# A helical minibinder against a Crp/Fnr family regulator

The target was a Crp/Fnr family transcriptional regulator from Mucilaginibacter, possibly a single domain of the full protein.

Target sequence: MSNTSDFLARIPFFYEPEFKAELQEHAKVMSFNKGDVIVRDGQYVKFLPIVIKGAIRVFQQKEDREFLLYYVKAEETCTMSLAAAYFNNKSTSHGVVTEPTEVLIFPAGLIDQWQLKYPSWNRYVMNIFRKRYDELISNFEVTVFEHIDVRVMEYLKSRARNEGSNSVHFSHQQLADELGTTRVVISRILKEFERQQKIKLYRGRIDML

The site was largely helical. It ran from the target's Leu116 and Pro119 along Met126, Phe129, Tyr133 and Phe140 to His147, with Phe87 and a strand region around Lys62 and Phe67 alongside. The binder had 78 residues, arranged as two helices joined by a loop.

Starting binder: MEKLFEKIEILLIEFYKLLEKNEKDDIELIYNKYYKGKKIDDKIVKRIIKKQKKMLKILDKVDELNEELEKEKEKEKQ

Folding the sequences together gives this model.
């Protein structure tokens, strides 16, 4: 059975003595079973969870379907809950436990003060947001990469056909602009096409194979 | 110190607003592609990429400010 002291002893990232004392005073360990609802869309966030073990699935509903945003795992908290607490607004997502889960839970109202007092809290929040940013990028790339790669290939084939040549003269940036994406995405796609022997890359030129 | 905390707070609020808008745009892309069978909408892709670039700049700036904040906190202990 974990308590606040046991959790804090295992983690190094909350290090100010005054902050640890506040966590000891205000935070409690709570247990949840698979399927338990932590927060519903439209609910005010009065308490924030930091996961000790287990996982919380965070998702939104559109029409009659669920769309996964992310999982909150050990040592993490939910970016949506943090934001709802800072803005004193209702949750925009659902959080549901997917396995036996323990959380460190504390009143959400405390974070306004922590934001102004504790560098470790600021660093923690930034790391949570950076992790969510990385997840957002990764999910976007999975969703769009196959679509954009088809469009790149179709565009290259169309251009080669219109010019009567197997060679297409474009910079990667020009292709990105034409197709509404970034040079990084285009370069990644073109490298994959070359690895698959669908094209050959030269400086300023792409040969269809 | 107080100015650094305030700068970080402002930037994190701006970051979250962009993140929330991109979460909605991501869901629209996924819904249209996988459930409605529609082509990816280039306007949505461009919006997402523009916000991703801005979010990264904010994260980098917050990281710099956090490092400065931690250094100033150490100086106060001396």
């Amino acid at each position: 059975m974990s308590n606040t002291s046991d959790f804090l002893a295992r983690i190094p990232f909350f290090y100010e003595p005054e902050f640890k004392a506040e966590l000891q005073e205000h935070a409690k360990v709570m247990s949840f079973n698979k399927g338990d609802v932590i927060v519903r869309d439209g609910q005010y966030v009065k308490f924030l969870p930091i996961v000790i073990k287990g996982a919380i699935r965070v998702f939104q509903q559109k029409e009659d379907r669920e769309f996964l945003l992310y999982y909150v795992k050990a040592e993490e908290t939910c970016t949506m809950s943090l934001a709802a607490a800072y803005f004193n607004n209702k949750s925009t997502s659902h959080g549901v436990v997917t396995e036996p889960t323990e959380v460190l839970i504390f009143p959400a109202g405390l974070i306004d003060q922590w934001q102004l007092k504790y560098p470790s809290w600021n660093r923690y929040v930034m790391n949570i947001f950076r992790k969510r940013y990385d997840e957002l990028i990764s999910n976007f790339e999975v969703t769009v990469f196959e679509h954009i790669d088809v469009r790149v290939m179709e565009y290259l084939k169309s251009r080669a056909r219109n010019e009567g040549s197997n060679s297409v003269h474009f910079s990667h940036q020009q292709l990105a602009d034409e197709l509404g994406t970034t040079r990084v995405v285009i370069s990644r796609i073109l490298k994959e096409f070359e690895r698959q022997q669908k094209i050959k890359l030269y400086r300023g030129r792409i040969d269809m194979l | 110190m107080e100015k650094l905390f305030e700068k970080i707070e402002i930037l994190l609020i701006e970051f979250y607003k962009l993140l929330e808008k991109n979460e909605k745009d991501d869901i629209e892309l996924i819904y249209n592609k996988y459930y409605k069978g529609k082509k990816i909408d280039d306007k949505i892709v461009k919006r997402i990429i523009k916000k991703q670039k801005k979010m990264l700049k904010i994260l980098d700036k917050v990281d710099e400010l956090n490092e400065e904040l931690e250094k100033e906190k150490e100086k106060e202990k001396q």

All structures and binding effects described here were computed, and experiments might show otherwise. Mutations refer to the binder, and each design was compared with its parent, the best design up to that point.

## E20F + K33Y

E20F + K33Y was predicted to weaken binding severely. In the parent, both positions lay on the first helix: Glu20 grazed the target's Thr92, and Lys33 hydrogen-bonded to the backbone of target Thr143. The variant could not be placed on the target with confidence, so contacts could not explain the loss.

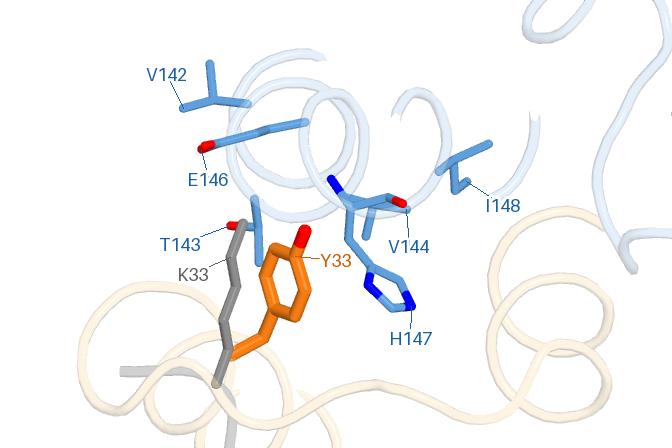
K33Y laid onto the parent's pose near target Thr143, Glu146 and His147, with the old side chain gray, the new one orange and target residues blue. Here and below, any dashes link polar atoms that lie close in one sampled model; the text follows the consensus of the predictions, so the two can differ.

## L29F + K33V

With L29F + K33V, the modelled interaction became much weaker. Phe29, on the first helix, kept leucine's contact with target Phe140 and also reached Val144. Val33 lay against the target's Thr143 and His147, but its side chain could not donate a hydrogen bond. Either the added bulk or the lost bond could have been responsible.

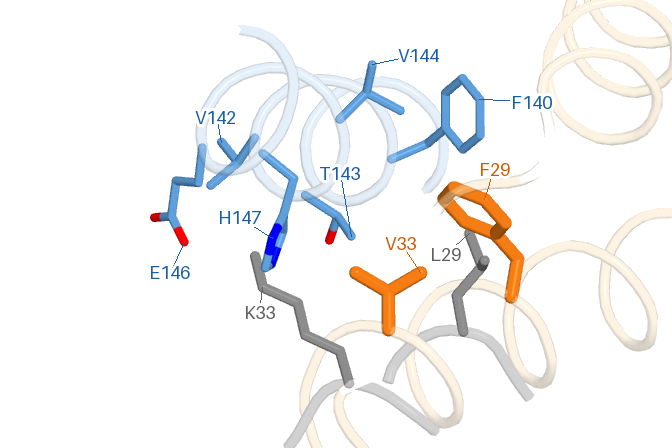
K33V and L29F beside target Phe140, Thr143, Val144 and His147.

## F5Y + E28P

F5Y + E28P was predicted to be highly deleterious. The pose shifted, and binder residue 5 left the target's Leu116–Pro119 patch for the distant Thr143 and His147. Pro28 gave up glutamate's salt bridge to target Lys62. Proline lacks the amide hydrogen needed within a helix, so distortion of the first helix was a plausible cause.

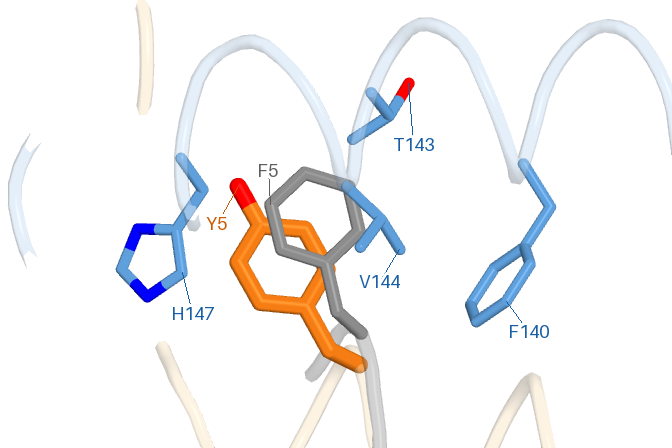
F5Y near target Thr143 and His147, with the old binder laid onto the new pose.

## Y16F + L19I

The first-helix pair Y16F + L19I was predicted to be neutral. Without the hydroxyl, Phe16 retained the target's Ala83 and Phe87 but lost Thr79, Met80 and Phe129. Ile19 stayed on target Leu136 and let go of Arg132. Preserving hydrophobic character was apparently enough here, and the parent was kept.

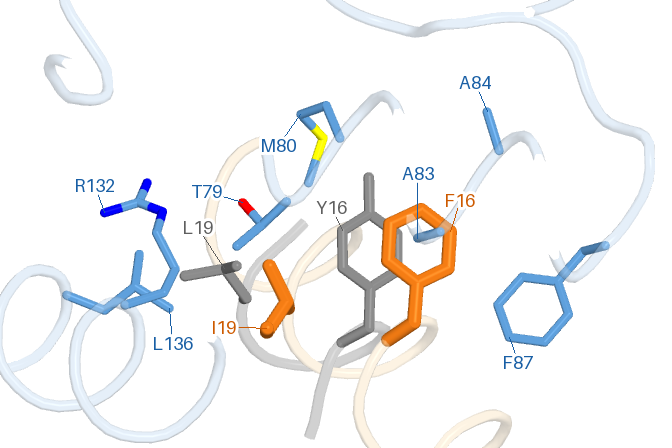
Y16F and L19I among target Thr79, Met80, Ala83, Phe87, Arg132 and Leu136.

## E9S + I49Y

E9S + I49Y left predicted binding essentially unchanged. Ser9 hydrogen-bonded to target Gln115, against which glutamate had simply rested. On the second helix, Tyr49 kept target Phe140 but lost isoleucine's contacts with Thr181 and Thr182. The gain and loss may have cancelled, or both may have been minor.

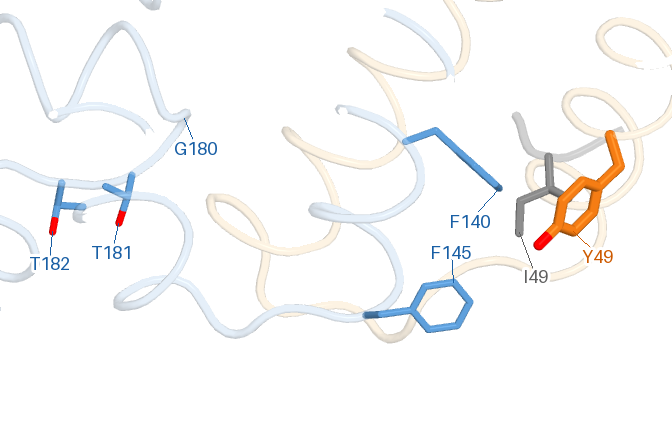
I49Y beside target Phe140, Thr181 and Thr182.

## K39R + L59F

K39R + L59F was predicted to be harmless, though no improvement. In the loop, Lys39 had only brushed target His147, and arginine found no lasting partner. On the second helix, Phe59 added the target's Met126 and Phe129 to leucine's contacts with Arg130 and Tyr133. Binder Asp60 and Asp63, however, lost their salt bridges to target Arg130 and Arg123, perhaps offsetting the broader packing.

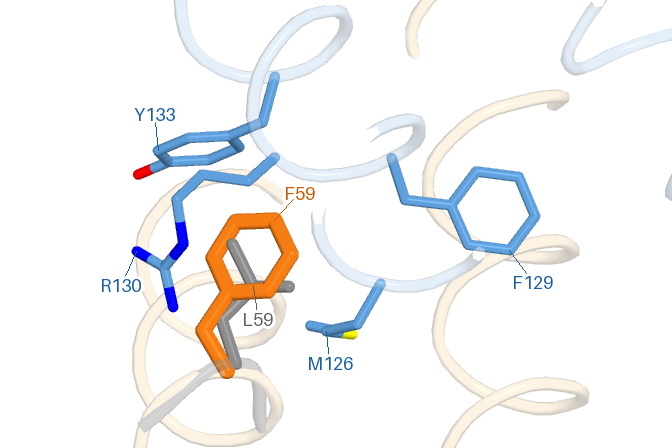
L59F among target Met126, Phe129, Arg130 and Tyr133.

## F5Y + D26F

The modelled interaction was about as strong with F5Y + D26F as without. Tyr5 stayed near its original patch, touching target Gln115 and hydrogen-bonding to the Leu116 backbone. Phe26 replaced a marginal aspartate on the first helix and covered the target's Asn139, Phe140 and Thr143, while binder Leu29, Ile30 and Lys33 lost contacts there. Since tyrosine was tolerated at position 5, E28P became the likelier cause of the earlier shift.

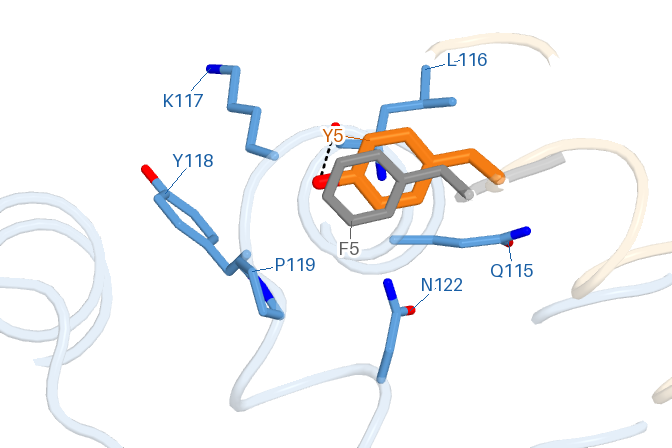
F5Y beside the target segment from Gln115 to Asn122.

## E28M + Y34V

E28M + Y34V was predicted to weaken binding. Uncharged Met28 only skimmed target Lys62, glutamate's salt-bridge partner, and binder Ile27 also lost touch with that lysine. Val34 gave up tyrosine's faint contact with target Thr143. Both replacements of Glu28 had now accompanied losses, suggesting that its charge mattered, although neither was tested alone.

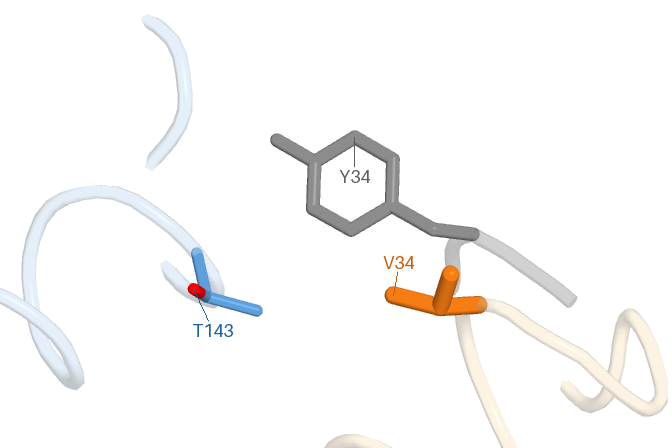
Y34V near target Thr143.

## E9Q + I30V

The conservative pair E9Q + I30V had a neutral predicted effect. Gln9 still rested on target Gln115, so the negative charge seemed dispensable. Val30, a carbon shorter than isoleucine, still reached the target's Phe67 and Thr143 from the first helix. The starting design remained the parent.

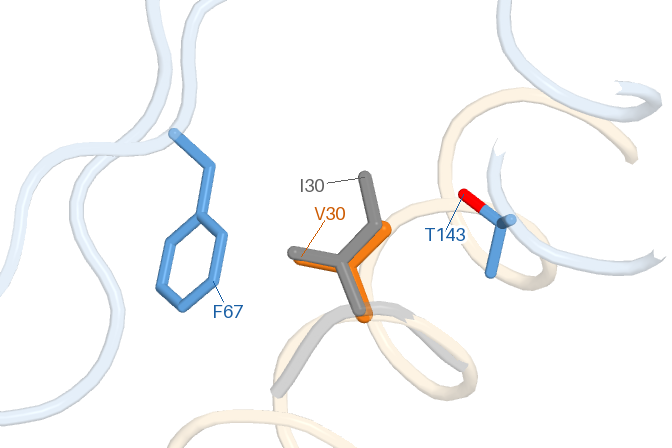
I30V with target Phe67 and Thr143.

## D26S + K33E

D26S + K33E was predicted to be harmful. Ser26 remained marginal beside target Leu136, while Glu33 traded the bond to target Thr143 for one to His147. Binder Ile27 and Leu29 also came away from target Leu69 and Phe140, respectively. This loosened packing may have outweighed the new hydrogen bond.

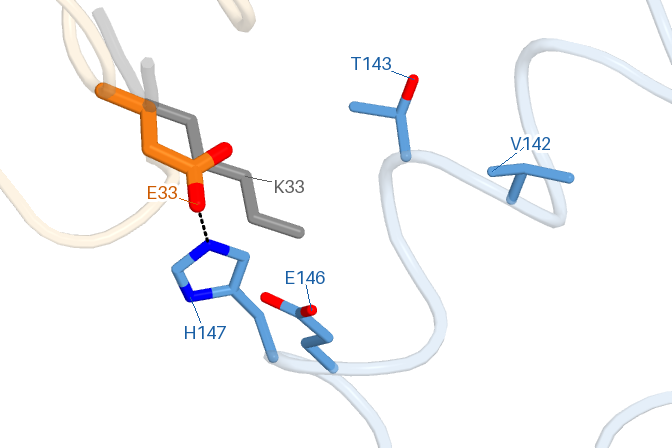
K33E near target Thr143, Glu146 and His147.

## I40P + Q52L

The modelled interaction weakened with I40P + Q52L. Loop residue 40 moved from target His147 to Thr143. On the second helix, Leu52 met the target's Tyr133, Ile137 and Phe140 but could not reproduce glutamine's hydrogen bond to the Tyr133 backbone. The pose shifted, pulling binder Leu12 and Ile13 off target Phe129 and Phe87. A stiffer loop or the missing polar anchor might have unseated the binder.

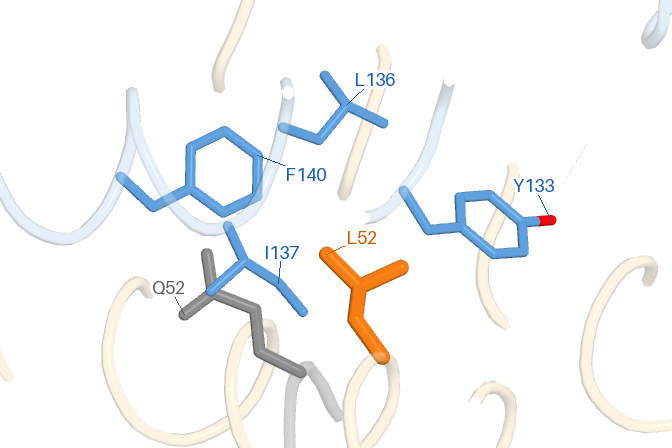
Q52L among target Tyr133, Leu136, Ile137 and Phe140.

## F15V + K33Y

F15V + K33Y was predicted to be neutral. On the first helix, Val15 kept target Phe129 but no longer reached Tyr133, and binder Leu19 gained a contact with Phe129. Tyr33 made no persistent contact. The bond from Lys33 to target Thr143 was therefore not essential in this setting, which cast suspicion on E20F and L29F in the earlier pairs.

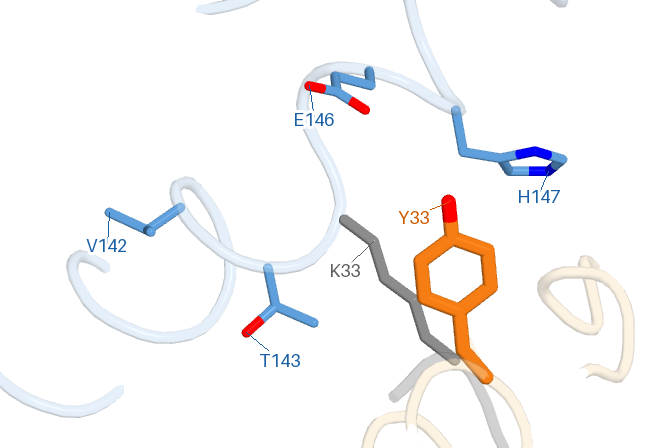
K33Y near target Thr143, Glu146 and His147.

## K46Y + L59D

A large loss of binding was predicted for K46Y + L59D, both on the second helix. Lys46 had touched target Gly180, and Leu59 had lain against target Arg130 and Tyr133. No reliable pose emerged for the variant. Burying a carboxylate where leucine and phenylalanine had both fitted was probably costly, despite the nearby arginine, but K46Y could also have contributed.

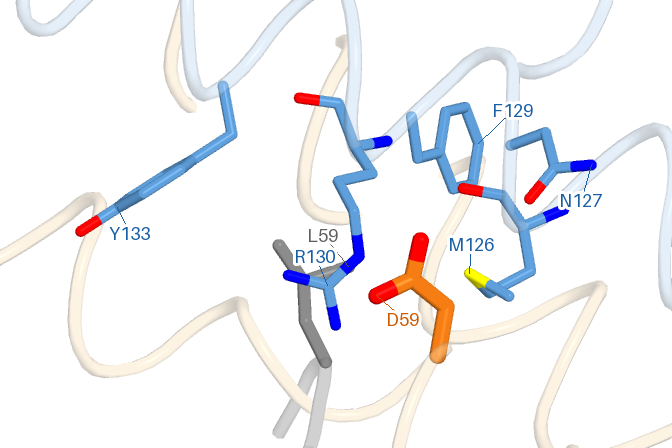
L59D laid onto the parent's pose near target Met126, Phe129, Arg130 and Tyr133.

## Y16M + L59F

Y16M + L59F was predicted to strengthen binding, and this design became the parent. Met16 kept the target's Ala83, Phe87 and Phe129, exchanging Thr79 and Met80 for Tyr86. Phe59 again spread across target Met126, Phe129, Arg130 and Tyr133. Because L59F had brought no gain alongside K39R, the benefit probably depended on flexible methionine settling among the aromatic rings, either alone or together with Phe59.

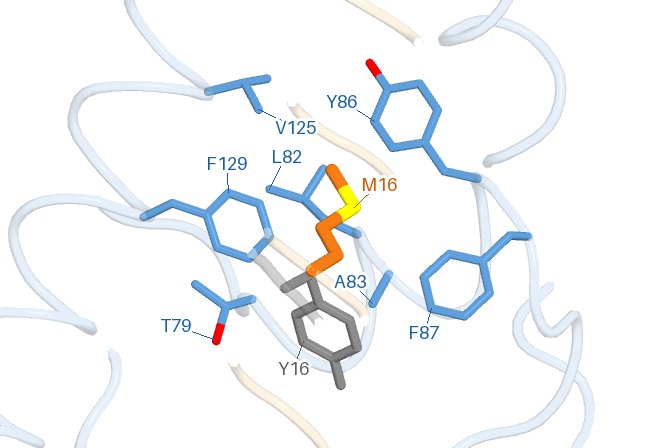
Y16M among target Ala83, Tyr86, Phe87 and Phe129.

## L29F + L56M

L29F + L56M made the modelled interaction far weaker. Leu29 had touched the target's Phe140 and Thr143, whereas Phe29 kept only Thr143. On the second helix, Met56 made firmer contact with target Tyr133 than leucine had. L29F had now accompanied large losses with two different partners, suggesting that a rigid ring suited this spot poorly, whether or not it reached Phe140.

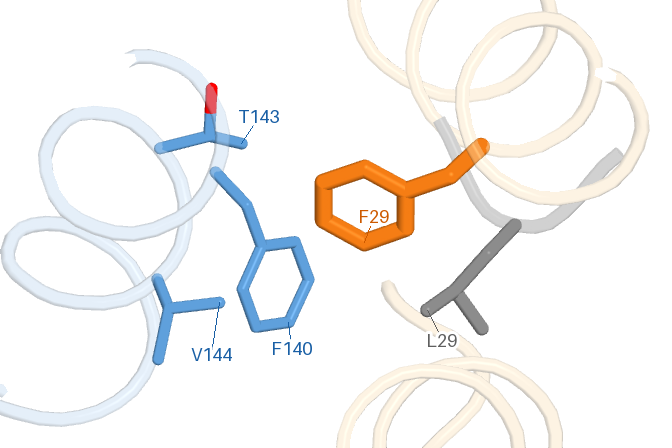
L29F beside target Phe140, Thr143 and Val144.

## I8V + Y31N

Predicted binding held steady with I8V + Y31N, both on the first helix. Residue 8 stayed at the fringe of target Gln115. Asn31 kept target Phe67 but lost tyrosine's contacts with Lys62 and Glu63. New salt bridges, from binder Lys36 to target Glu63 and from binder Asp63 to target Arg123, may have compensated. The parent was retained.

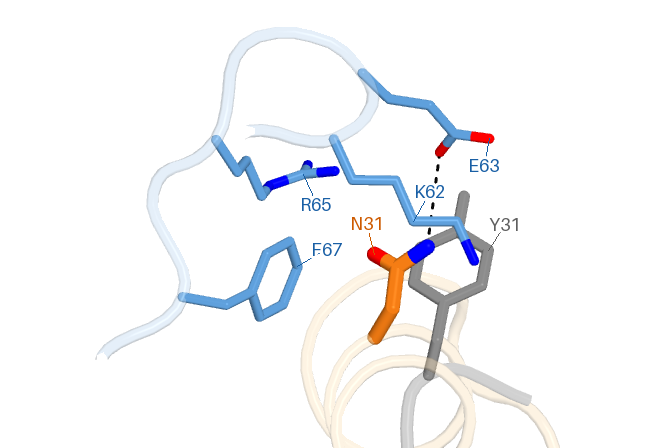
Y31N near target Lys62, Glu63, Arg65 and Phe67.

## E20Q + V62M

E20Q + V62M was predicted to be beneficial, and both mutations were carried forward. Gln20 remained peripheral, brushing target Phe87 as well as Ala83 and Thr92. On the second helix, Met62 lay against target Met126, as valine had. Binder Leu19 gained target Tyr133, Phe59 lost Phe129 and Tyr133, and Asp63 switched its salt bridge from target Arg130 to Arg123. The contacts offered no clear explanation, though removing a charge beside a nonpolar patch or fitting Met126 more closely could have helped.

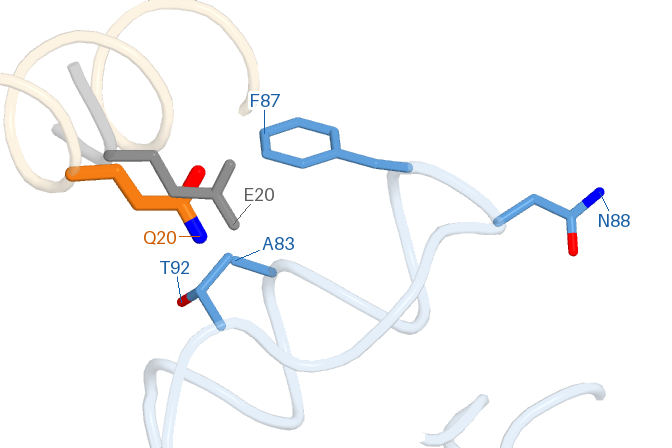
E20Q near target Ala83, Phe87, Asn88 and Thr92.

## F15K + K73E

F15K + K73E was predicted to be strongly deleterious. Lys15 hydrogen-bonded to the target's Met126 backbone and kept Phe129, but lost Tyr133. Late in the second helix, Glu73 kept target Pro119 and formed a salt bridge with Arg123 and a hydrogen bond with Tyr15, yet approached the like-charged target Glu16. Binder Asp63 lost its own bridge to Arg123. Valine had been tolerated at position 15 without reaching Tyr133, so burying a charge there, or repulsion at position 73, seemed the better explanation.

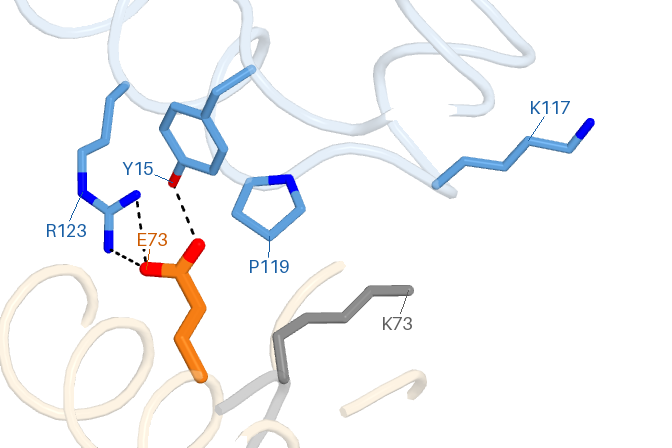
K73E near target Tyr15, Lys117, Pro119 and Arg123.

## The resulting binder

The best design carried Y16M + E20Q + L59F + V62M. It was predicted to bind much more strongly than the starting design, with a confidently modelled interface.

Final binder: MEKLFEKIEILLIEFMKLLQKNEKDDIELIYNKYYKGKKIDDKIVKRIIKKQKKMLKIFDKMDELNEELEKEKEKEKQ

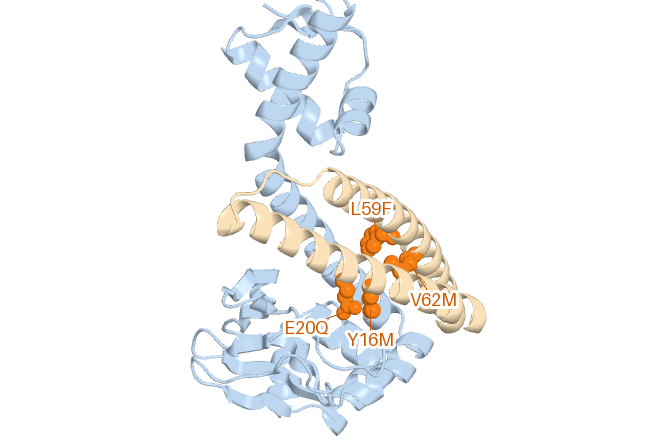
The final complex, with the target pale blue, the binder pale orange and the side chains that differ from the start shown as orange spheres.

## What the predictions favored

The predictions favored a nonpolar face on each binder helix. On the first, Leu12, Ile13, Phe15, Met16 and Leu19 covered the target surface around Tyr86, Phe87, Phe129 and Tyr133, while Phe5 met Leu116–Pro119 and Ile27, Ile30 and Tyr31 gathered around Phe67. On the second, Phe59 and Met62 met target Met126, and Val45, Ile48 and Ile49 joined the first helix's Leu29 around target Phe140. The preferred pairings were methionine at 16 with phenylalanine at 59, and glutamine at 20 with methionine at 62.

Polar contacts completed the interface. The predictions supported keeping an acid at binder position 28 for target Lys62 and glutamine at 52 for the target's Tyr133 backbone. Binder Asp42 paired with target Arg151, and binder Asp63 and Glu70 with target Arg123. Positions 8, 9, 30 and 31 tolerated the smaller or similar side chains tried.

The changes to avoid were charges at the hydrophobic positions 15 and 59, phenylalanine at 20 or 29, proline at 28 or 40, and probably an acid at 33 or 73. These remained inferences, since every mutation came with a partner. Additional contacts alone did not ensure stronger predicted binding, especially when neighboring residues lost theirs.